Interviewer: The target is a bacterial polyketide cyclase: MSGHVDNEILIDAPLELVWRMTNDVPSWPDLFDEYAEATVLEERDGTVYFRLALHPDADGKVWSWVSARTPDETTHTVRSHRVETGVFKYMSIFWEYLPADAGVRMRWVQDFEMKPGLPVDDATMTARMNGNTRRQLELIKGKVEAAARDRSAVR

The starting binder is: MTLEEKFEAYLGKLSEAYQALIRKFFEENPAARRRFLRKFQEALDKGDTDEAAELFPEFIEILLMANL

Structure prediction before any mutation:
Amino acid sequence: MSGHVDNEILIDAPLELVWRMTNDVPSWPDLFDEYAEATVLEERDGTVYFRLALHPDADGKVWSWVSARTPDETTHTVRSHRVETGVFKYMSIFWEYLPADAGVRMRWVQDFEMKPGLPVDDATMTARMNGNTRRQLELIKGKVEAAARDRSAVR
Amino acid sequence: MTLEEKFEAYLGKLSEAYQALIRKFFEENPAARRRFLRKFQEALDKGDTDEAAELFPEFIEILLMANL
């Protein structure tokens, strides 16, 4: 059985701003609350390979992995996957940006399977990821909308 | 030593923060606790103490994984 998480949020900001802020990987430590570092390693054929690092845990250990993402500005979609899969058999991510009457509907989809033999199944991990994704989308919304207000105030 | 006592001995080798993380998750997810203990018992029954010990950092990795 596989895991599937599909969340969306309405962001009251211009599409171009939402797109630019959420696709600026080196700025992700400021956009999300989970990451201490986000480093672009290579860009090849429209695909960005990057390393994410969590904040050091209580023992000072830093967990990190490499992922790949391929933005398509013509469709306003991004397809991503973990290159270093860790505990996942695979982790695939889809972001979709849809114009709405009052802003942009940003959609974040995860499709995954846990490696066999782990004590946590796909259903439990799906619930955990769903909660975390909703929390992160709210943070992103707040930051992008604040940036949009600042740009409007300067004009 | 009982399975529970062995589990506590292995858990006790982790930092207090990791112990708390695992305990909280197992309290919230009894099925995961049962599956972990089954795997732990199986490793111990084979005499593979390295396999038994490796279950703990593997589980921490699961609990810390982000969505990206």
């Amino acid at each position: 059985m596989s895991g599937h998480v599909d969340n969306e949020i309405l962001i009251d900001a211009p599409l171009e701003l939402v797109w630019r802020m959420t696709n600026d990987v080196p700025s992700w430590p400021d956009l999300f609350d989970e990451y201490a570092e986000a480093t672009v390693l290579e860009e090849r054929d429209g695909t960005v390979y990057f390393r994410l690092a969590l904040h050091p845990d209580a023992d000072g250990k830093v967990w990190s992995w490499v992922s790949a993402r391929t933005p398509d500005e013509t469709t306003h979609t991004v397809r991503s996957h973990r290159v270093e899969t860790g505990v996942f058999k695979y982790m695939s991510i889809f972001w979709e940006y849809l114009p709405a009457d009052a802003g942009v509907r940003m959609r974040w989809v995860q499709d995954f399977e846990m490696k066999p033999g782990l004590p946590v199944d796909d259903a439990t991990m799906t619930a955990r990821m769903n909660g975390n994704t909703r929390r992160q989308l709210e943070l992103i919304k707040g930051k992008v909308e604040a940036a949009a207000r600042d740009r409007s105030a300067v004009r | 030593m009982t399975l529970e006592e062995k589990f506590e001995a292995y858990l006790g080798k982790l930092s207090e923060a990791y112990q708390a993380l695992i305990r909280k998750f197992f309290e919230e997810n009894p099925a995961a606790r049962r599956r972990f203990l089954r795997k732990f018992q199986e490793a111990l029954d084979k005499g593979d103490t390295d396999e038994a010990a490796e279950l703990f950092p593997e589980f921490i990795e699961i609990l810390l994984m982000a969505n990206l």

Designer: The structures and binding effects here are all computed predictions, not measurements.

Interviewer: True or false: with isoleucine in place of the binder's Leu68, predicted binding falls below that of the starting design.

Designer: False; it is predicted to bind about as well. Both side chains sit in a hydrophobic target pocket, against Trp28, Phe32, Leu52 and Trp108. Isoleucine reaches Ile93 but loses the target's Tyr35 and Trp95, along with backbone hydrogen bonds to Trp65 and Arg82. The start remains the running best.

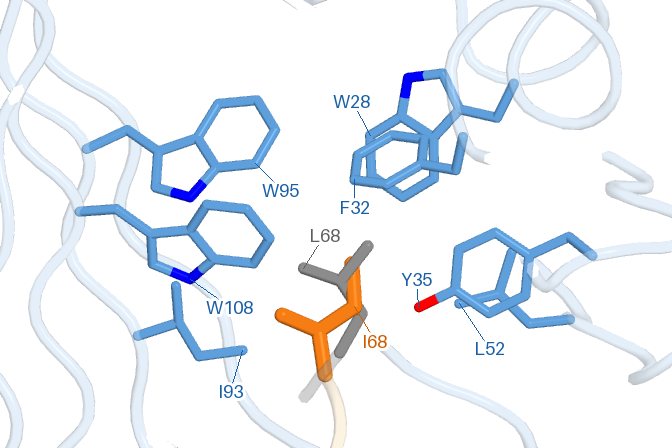
Isoleucine (orange) replaces binder Leu68 (gray) among target Trp28, Phe32, Tyr35, Leu52, Ile93, Trp95 and Trp108 (blue). The close-ups each come from a single predicted structure, whose polar contacts are dashed; the text goes by what most predictions agree on, which may be fewer bonds.

Interviewer: Would aspartate in place of Asn29 be considered an affinity-maturing substitution?

Designer: No, predicted affinity stays flat. Either residue in this binder loop only grazes the target's Thr124, so asparagine stays.

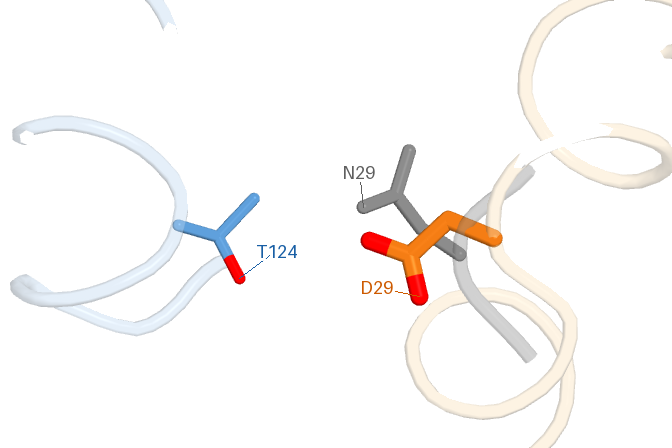
Aspartate replaces binder Asn29 near target Thr124.

Interviewer: Does serine in place of Arg35, with glutamine in place of Asn67, improve binding?

Designer: No, the pair is roughly neutral in the model and is set aside. In helix 3, serine gives up arginine's salt bridge to target Asp121 and its hydrogen bond to the Pro119 backbone. In the binder's tail, glutamine preserves the hydrogen bonds to target Met129 and Thr133.

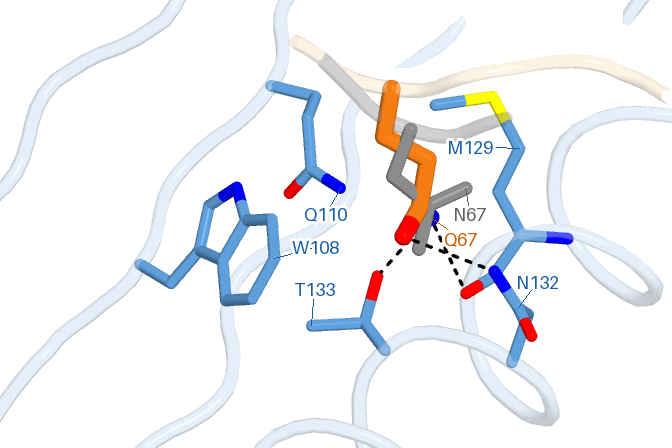
Glutamine replaces binder Asn67 near target Trp108, Gln110, Met129, Asn132 and Thr133.

Interviewer: True or false: with glutamate in place of Tyr18, the binder no longer binds as well as the running best.

Designer: False; computed binding is about the same. This helix 2 tyrosine rests against target Asp57 and hydrogen-bonds to it, whereas glutamate brings a negative charge close to Asp57 and Asp59. The contacts don't explain why that is tolerated. Tyrosine stays.

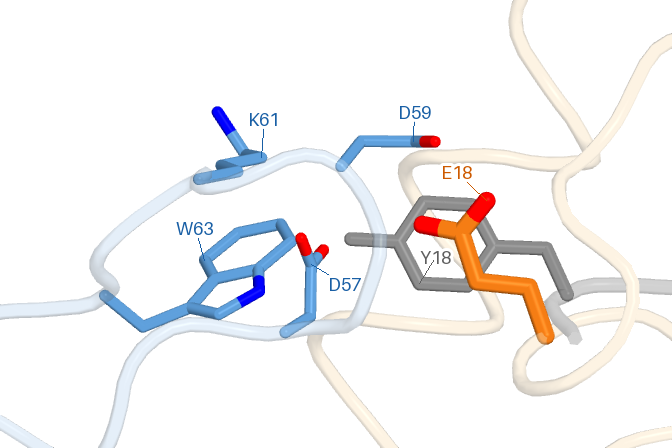
Glutamate replaces binder Tyr18 near target Asp57, Asp59, Lys61 and Trp63.

Interviewer: Would valine in place of Ile60 mature affinity?

Designer: No, modelled affinity holds level, and isoleucine is retained. From helix 4 it leans on the target's Trp63, which the shorter valine hardly reaches, so that contact probably contributes little.

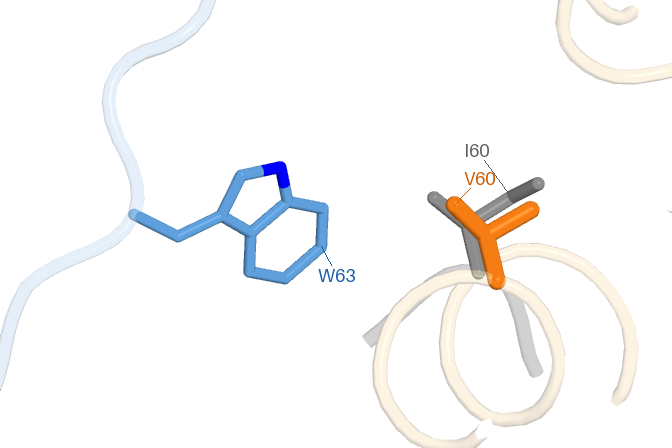
Valine replaces binder Ile60 beside target Trp63.

Interviewer: Does glutamine in place of Met65, with phenylalanine in place of Leu68, improve binding?

Designer: Yes, it is predicted to, and this candidate becomes the running best. Glutamine trades methionine's contact with target Trp65 for a hydrogen bond to Arg82 and packing against Val87 and Phe88. Phenylalanine leaves the target's Phe32 but reaches Phe50, Ser80 and Ile93. A ring plausibly suits this aromatic pocket, though the result belongs to the pair.

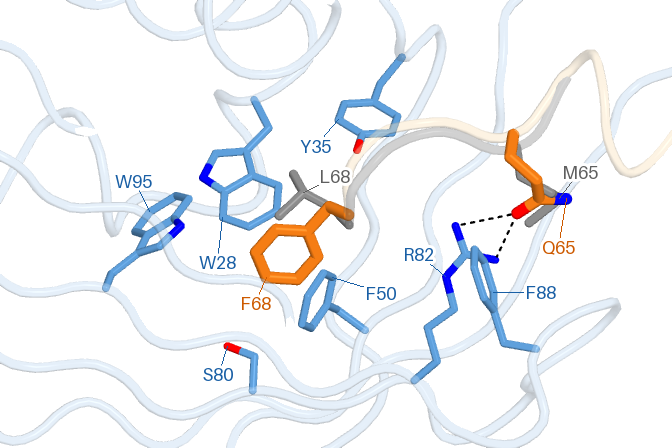
Glutamine and phenylalanine replace binder Met65 and Leu68 among target Trp28, Tyr35, Phe50, Ser80, Arg82, Phe88 and Trp95.

Interviewer: True or false: with tyrosine in place of Arg35, the binder falls behind the running best.

Designer: False; it is predicted to bind better now, so tyrosine is carried forward. The salt bridge to target Asp121 goes, but the ring lies against Pro119, Val120 and Asp121. Aromatic rings often stack well on proline, which may be why this target loop prefers it.

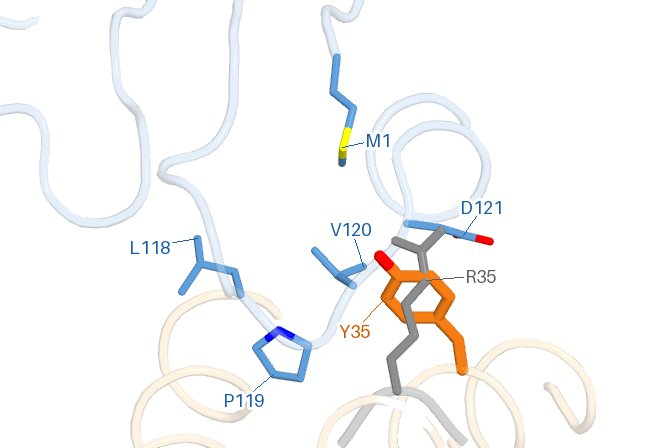
Tyrosine replaces binder Arg35 beside target Leu118, Pro119, Val120 and Asp121.

Interviewer: Would serine in place of Asn67 count as affinity-maturing?

Designer: Yes, it matures predicted affinity and joins the running best. Serine keeps the hydrogen bonds to target Glu34 and the Thr133 backbone. It loses the bond to Thr133's side chain but bonds to Gln110 and the Asn132 backbone. A small polar residue may fit this spot more easily.

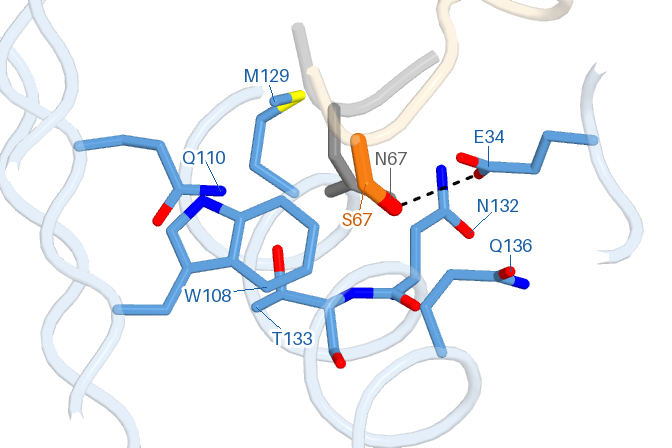
Serine replaces binder Asn67 among target Glu34, Trp108, Gln110, Asn132 and Thr133.

Interviewer: Does tyrosine in place of Phe36 improve binding?

Designer: No, it makes predicted binding worse, so phenylalanine stays. Either ring touches the target's Pro119 from helix 3, leaving no clear cause in the contacts. The added hydroxyl may be awkward to bury.

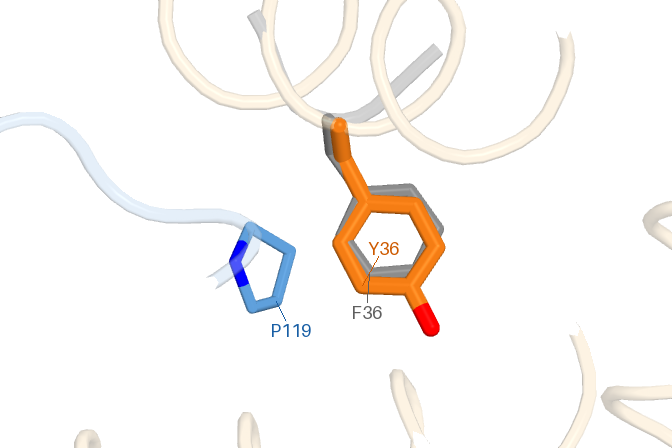
Tyrosine replaces binder Phe36 beside target Pro119.

Interviewer: True or false: with tyrosine in place of Phe36 and leucine in place of Glu61, the binder no longer matches the running best.

Designer: True, it is predicted to bind far less well, and both are dropped. Tyrosine still meets target Pro119. In helix 4, glutamate lies against target Trp63 and Val87, while leucine keeps only Trp63. Since tyrosine alone costs less, leucine probably adds to the damage.

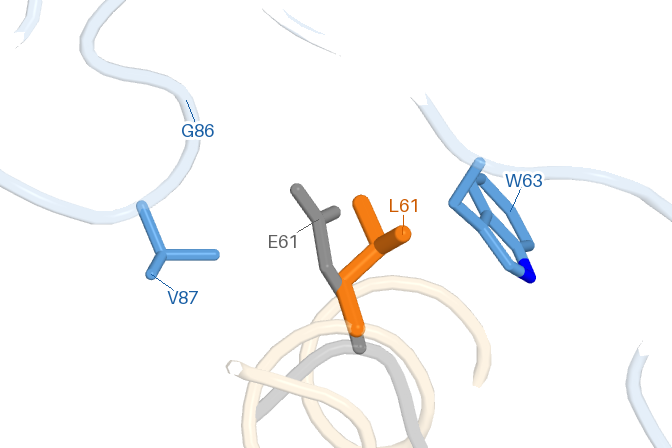
Leucine replaces binder Glu61 near target Trp63, Gly86 and Val87.

Interviewer: Would aspartate in place of Leu63 be an affinity-maturing substitution?

Designer: No, it sharply erodes computed affinity, so leucine remains. This helix 4 position keeps its backbone hydrogen bond to target Arg128, but packing against that arginine gives way to a salt bridge. The charge pair probably cannot repay the lost hydrophobic contact and the cost of stripping water from aspartate.

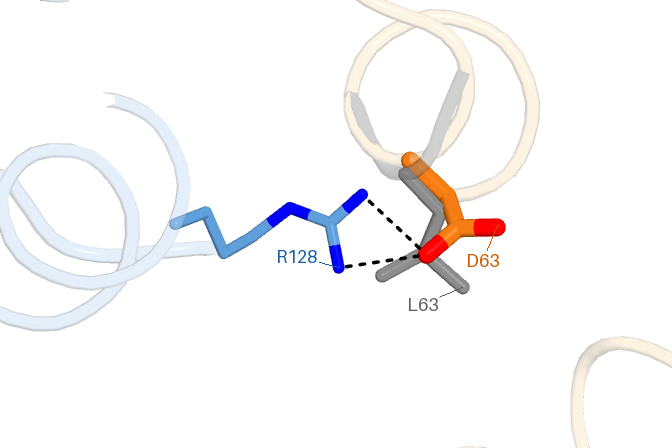
Aspartate replaces binder Leu63 beside target Arg128.

Interviewer: Does arginine in place of the binder's Tyr35, with valine in place of Phe36, improve binding?

Designer: No, modelled binding gets worse, and neither is kept. Arginine forms a salt bridge with target Asp121 and a hydrogen bond to Thr124, but tyrosine's packing along Pro119 to Asp121 is gone. Valine still touches Pro119. Losing aromatic cover over this loop may be the cost.

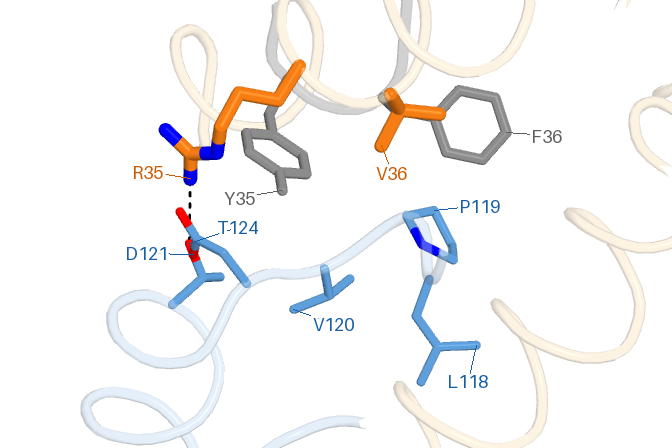
Arginine and valine replace binder Tyr35 and Phe36 near target Pro119, Val120, Asp121 and Thr124.

Interviewer: True or false: with leucine back in place of Phe68, the binder binds less well than the running best.

Designer: False; it is expected to bind about as well. Leucine loses the target's Phe50 and Ser80 but packs against its Phe32 and Tyr35. Phenylalanine stays, though this hints that the earlier paired gain may owe more to the binder's Gln65.

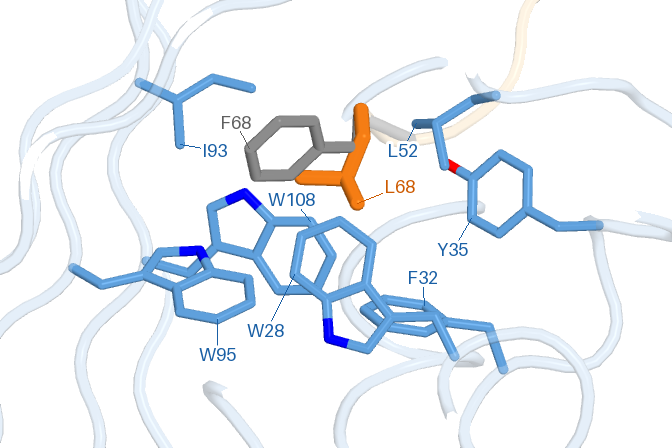
Leucine replaces binder Phe68 among target Trp28, Phe32, Tyr35, Leu52, Ile93, Trp95 and Trp108.

Interviewer: Would arginine in place of Glu51 mature affinity?

Designer: Yes, predicted affinity rises, making this candidate the running best. The helix 4 glutamate has no lasting contact with the target, whereas arginine hydrogen-bonds to the backbone of target Gly117. Its length and ability to donate hydrogen bonds probably help it engage that loop.

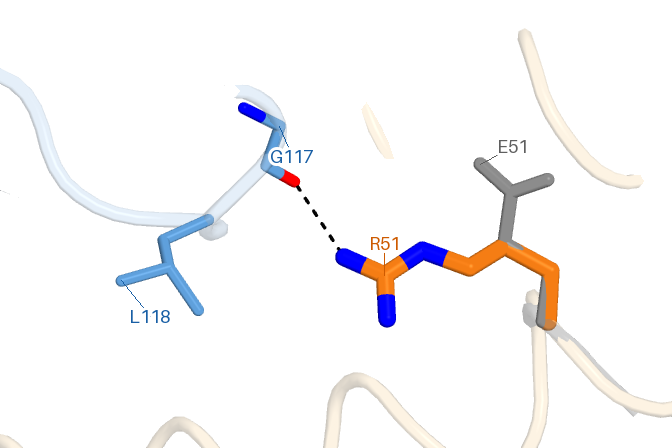
Arginine replaces binder Glu51 near target Gly117 and Leu118.

Interviewer: Does arginine in place of the binder's Tyr35, on its own, improve binding?

Designer: No, it makes predicted binding far worse, so tyrosine stays. Arginine touches the same target residues, Pro119, Val120 and Asp121, so the difference may lie in how well a rigid ring fits them compared with a flexible, charged chain.

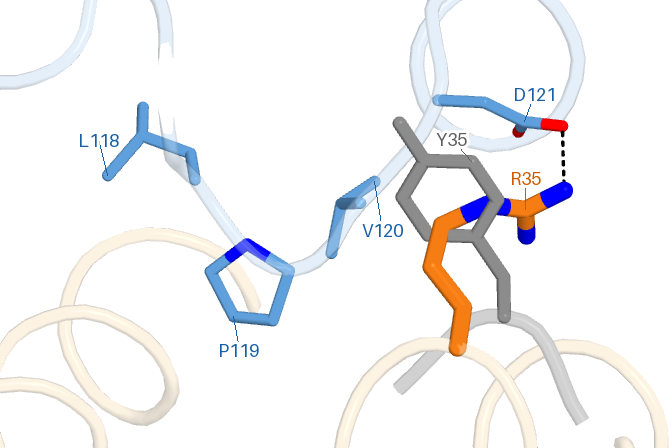
Arginine replaces binder Tyr35 beside target Leu118, Pro119, Val120 and Asp121.

Interviewer: True or false: with glycine in place of Phe68, the binder no longer binds as well as the running best.

Designer: False; computed binding is about level. All of the ring's packing in the target pocket disappears, leaving only a backbone hydrogen bond to Arg82. The contacts don't explain why this costs so little. Phenylalanine is retained.

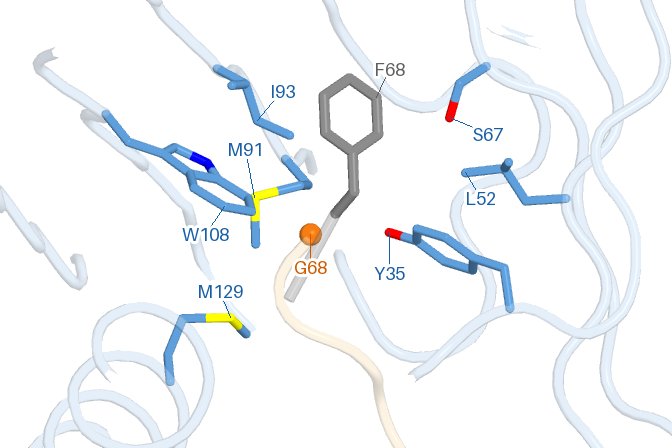
Glycine replaces binder Phe68 near target Tyr35, Leu52, Ile93, Trp108 and Met129.

Interviewer: Would phenylalanine in place of Glu61 be considered affinity-maturing?

Designer: No, it severely erodes predicted affinity, and glutamate stays. The ring still meets target Trp63 and Val87, but binder Glu58 loses target Leu118, and binder Gln65 loses target Phe88. Together with the leucine candidate, this suggests that position 61 is poorly suited to hydrophobic side chains.

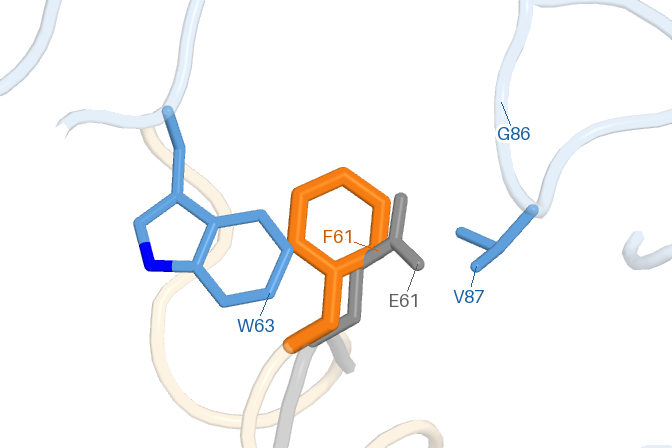
Phenylalanine replaces binder Glu61 near target Trp63, Gly86 and Val87.

Interviewer: Does glutamate in place of Phe25 improve binding?

Designer: No, it is predicted to be roughly neutral and isn't adopted. The helix 2 ring rests against target Thr124 and Arg128, while glutamate forms a salt bridge with Arg128. Here the exchange seems about even.

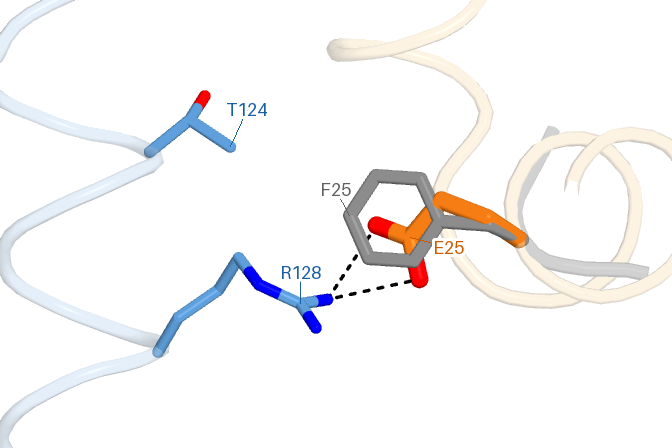
Glutamate replaces binder Phe25 near target Thr124 and Arg128.

Interviewer: True or false: with tryptophan in place of Ile62 and lysine in place of Ala66, the binder falls short of the running best.

Designer: True, it binds less well in the model, so neither is kept. In helix 4, tryptophan gains target Leu118, Thr124, Met125 and Arg128 but loses Pro119. In the tail, lysine trades the target's Tyr35 and Trp65 for Leu54. Added bulk may disturb the fit, though either substitution could be responsible.

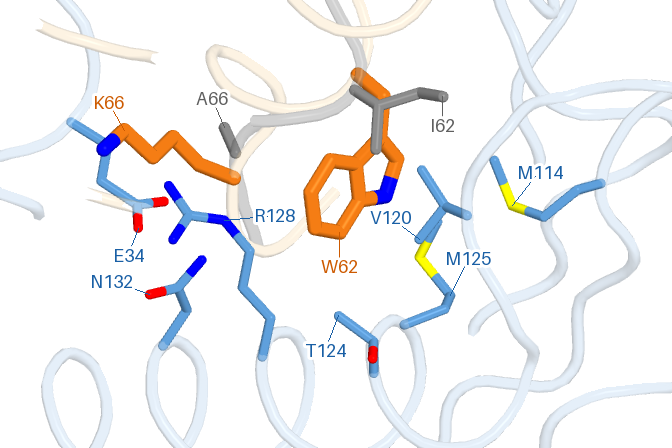
Tryptophan and lysine replace binder Ile62 and Ala66 near target Glu34, Val120, Thr124, Met125 and Arg128.

Interviewer: Which design is best overall?

Designer: The one carrying Tyr35, Arg51, Gln65, Ser67 and Phe68, which has a confidently modelled interface and is predicted to bind far better than the start: MTLEEKFEAYLGKLSEAYQALIRKFFEENPAARRYFLRKFQEALDKGDTDRAAELFPEFIEILLQASF

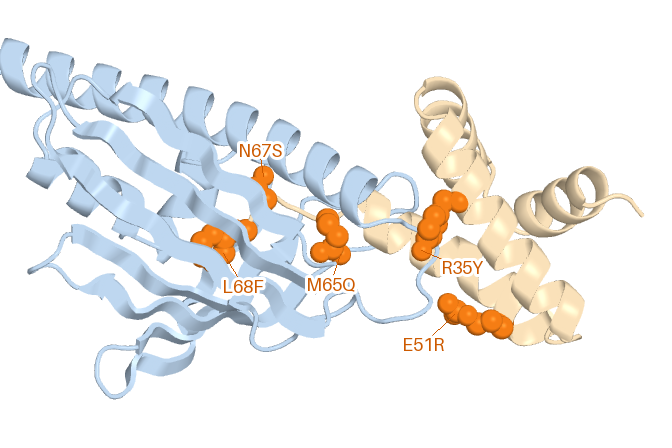
The whole complex shows the target in pale blue and the binder in pale orange, with side chains that differ from the start as orange spheres.

Interviewer: What does this target want from a binder?

Designer: Along the target loop from Gly117 to Asp121, the predictions favor tyrosine at binder position 35, phenylalanine at 36 and a long hydrogen-bond donor, arginine, at 51. In helix 4 they also favor keeping glutamate at 61, against target Trp63 and Val87, and leucine at 63, against Arg128.

In the binder's tail, they favor a small, polar serine at 67 and probably glutamine at 65, within reach of target Arg82. Position 68 fills the aromatic pocket yet tolerates even glycine, so extensive contact need not mean a residue is essential. Binder positions 18, 25, 29 and 60 also accept the substitutions tried.

The predictions argue against hydrophobic replacements at 61, a hydroxyl on the ring at 36, and tryptophan at 62 combined with lysine at 66. They also disfavor giving up packing for charge at 35 or 63, even when a salt bridge can form.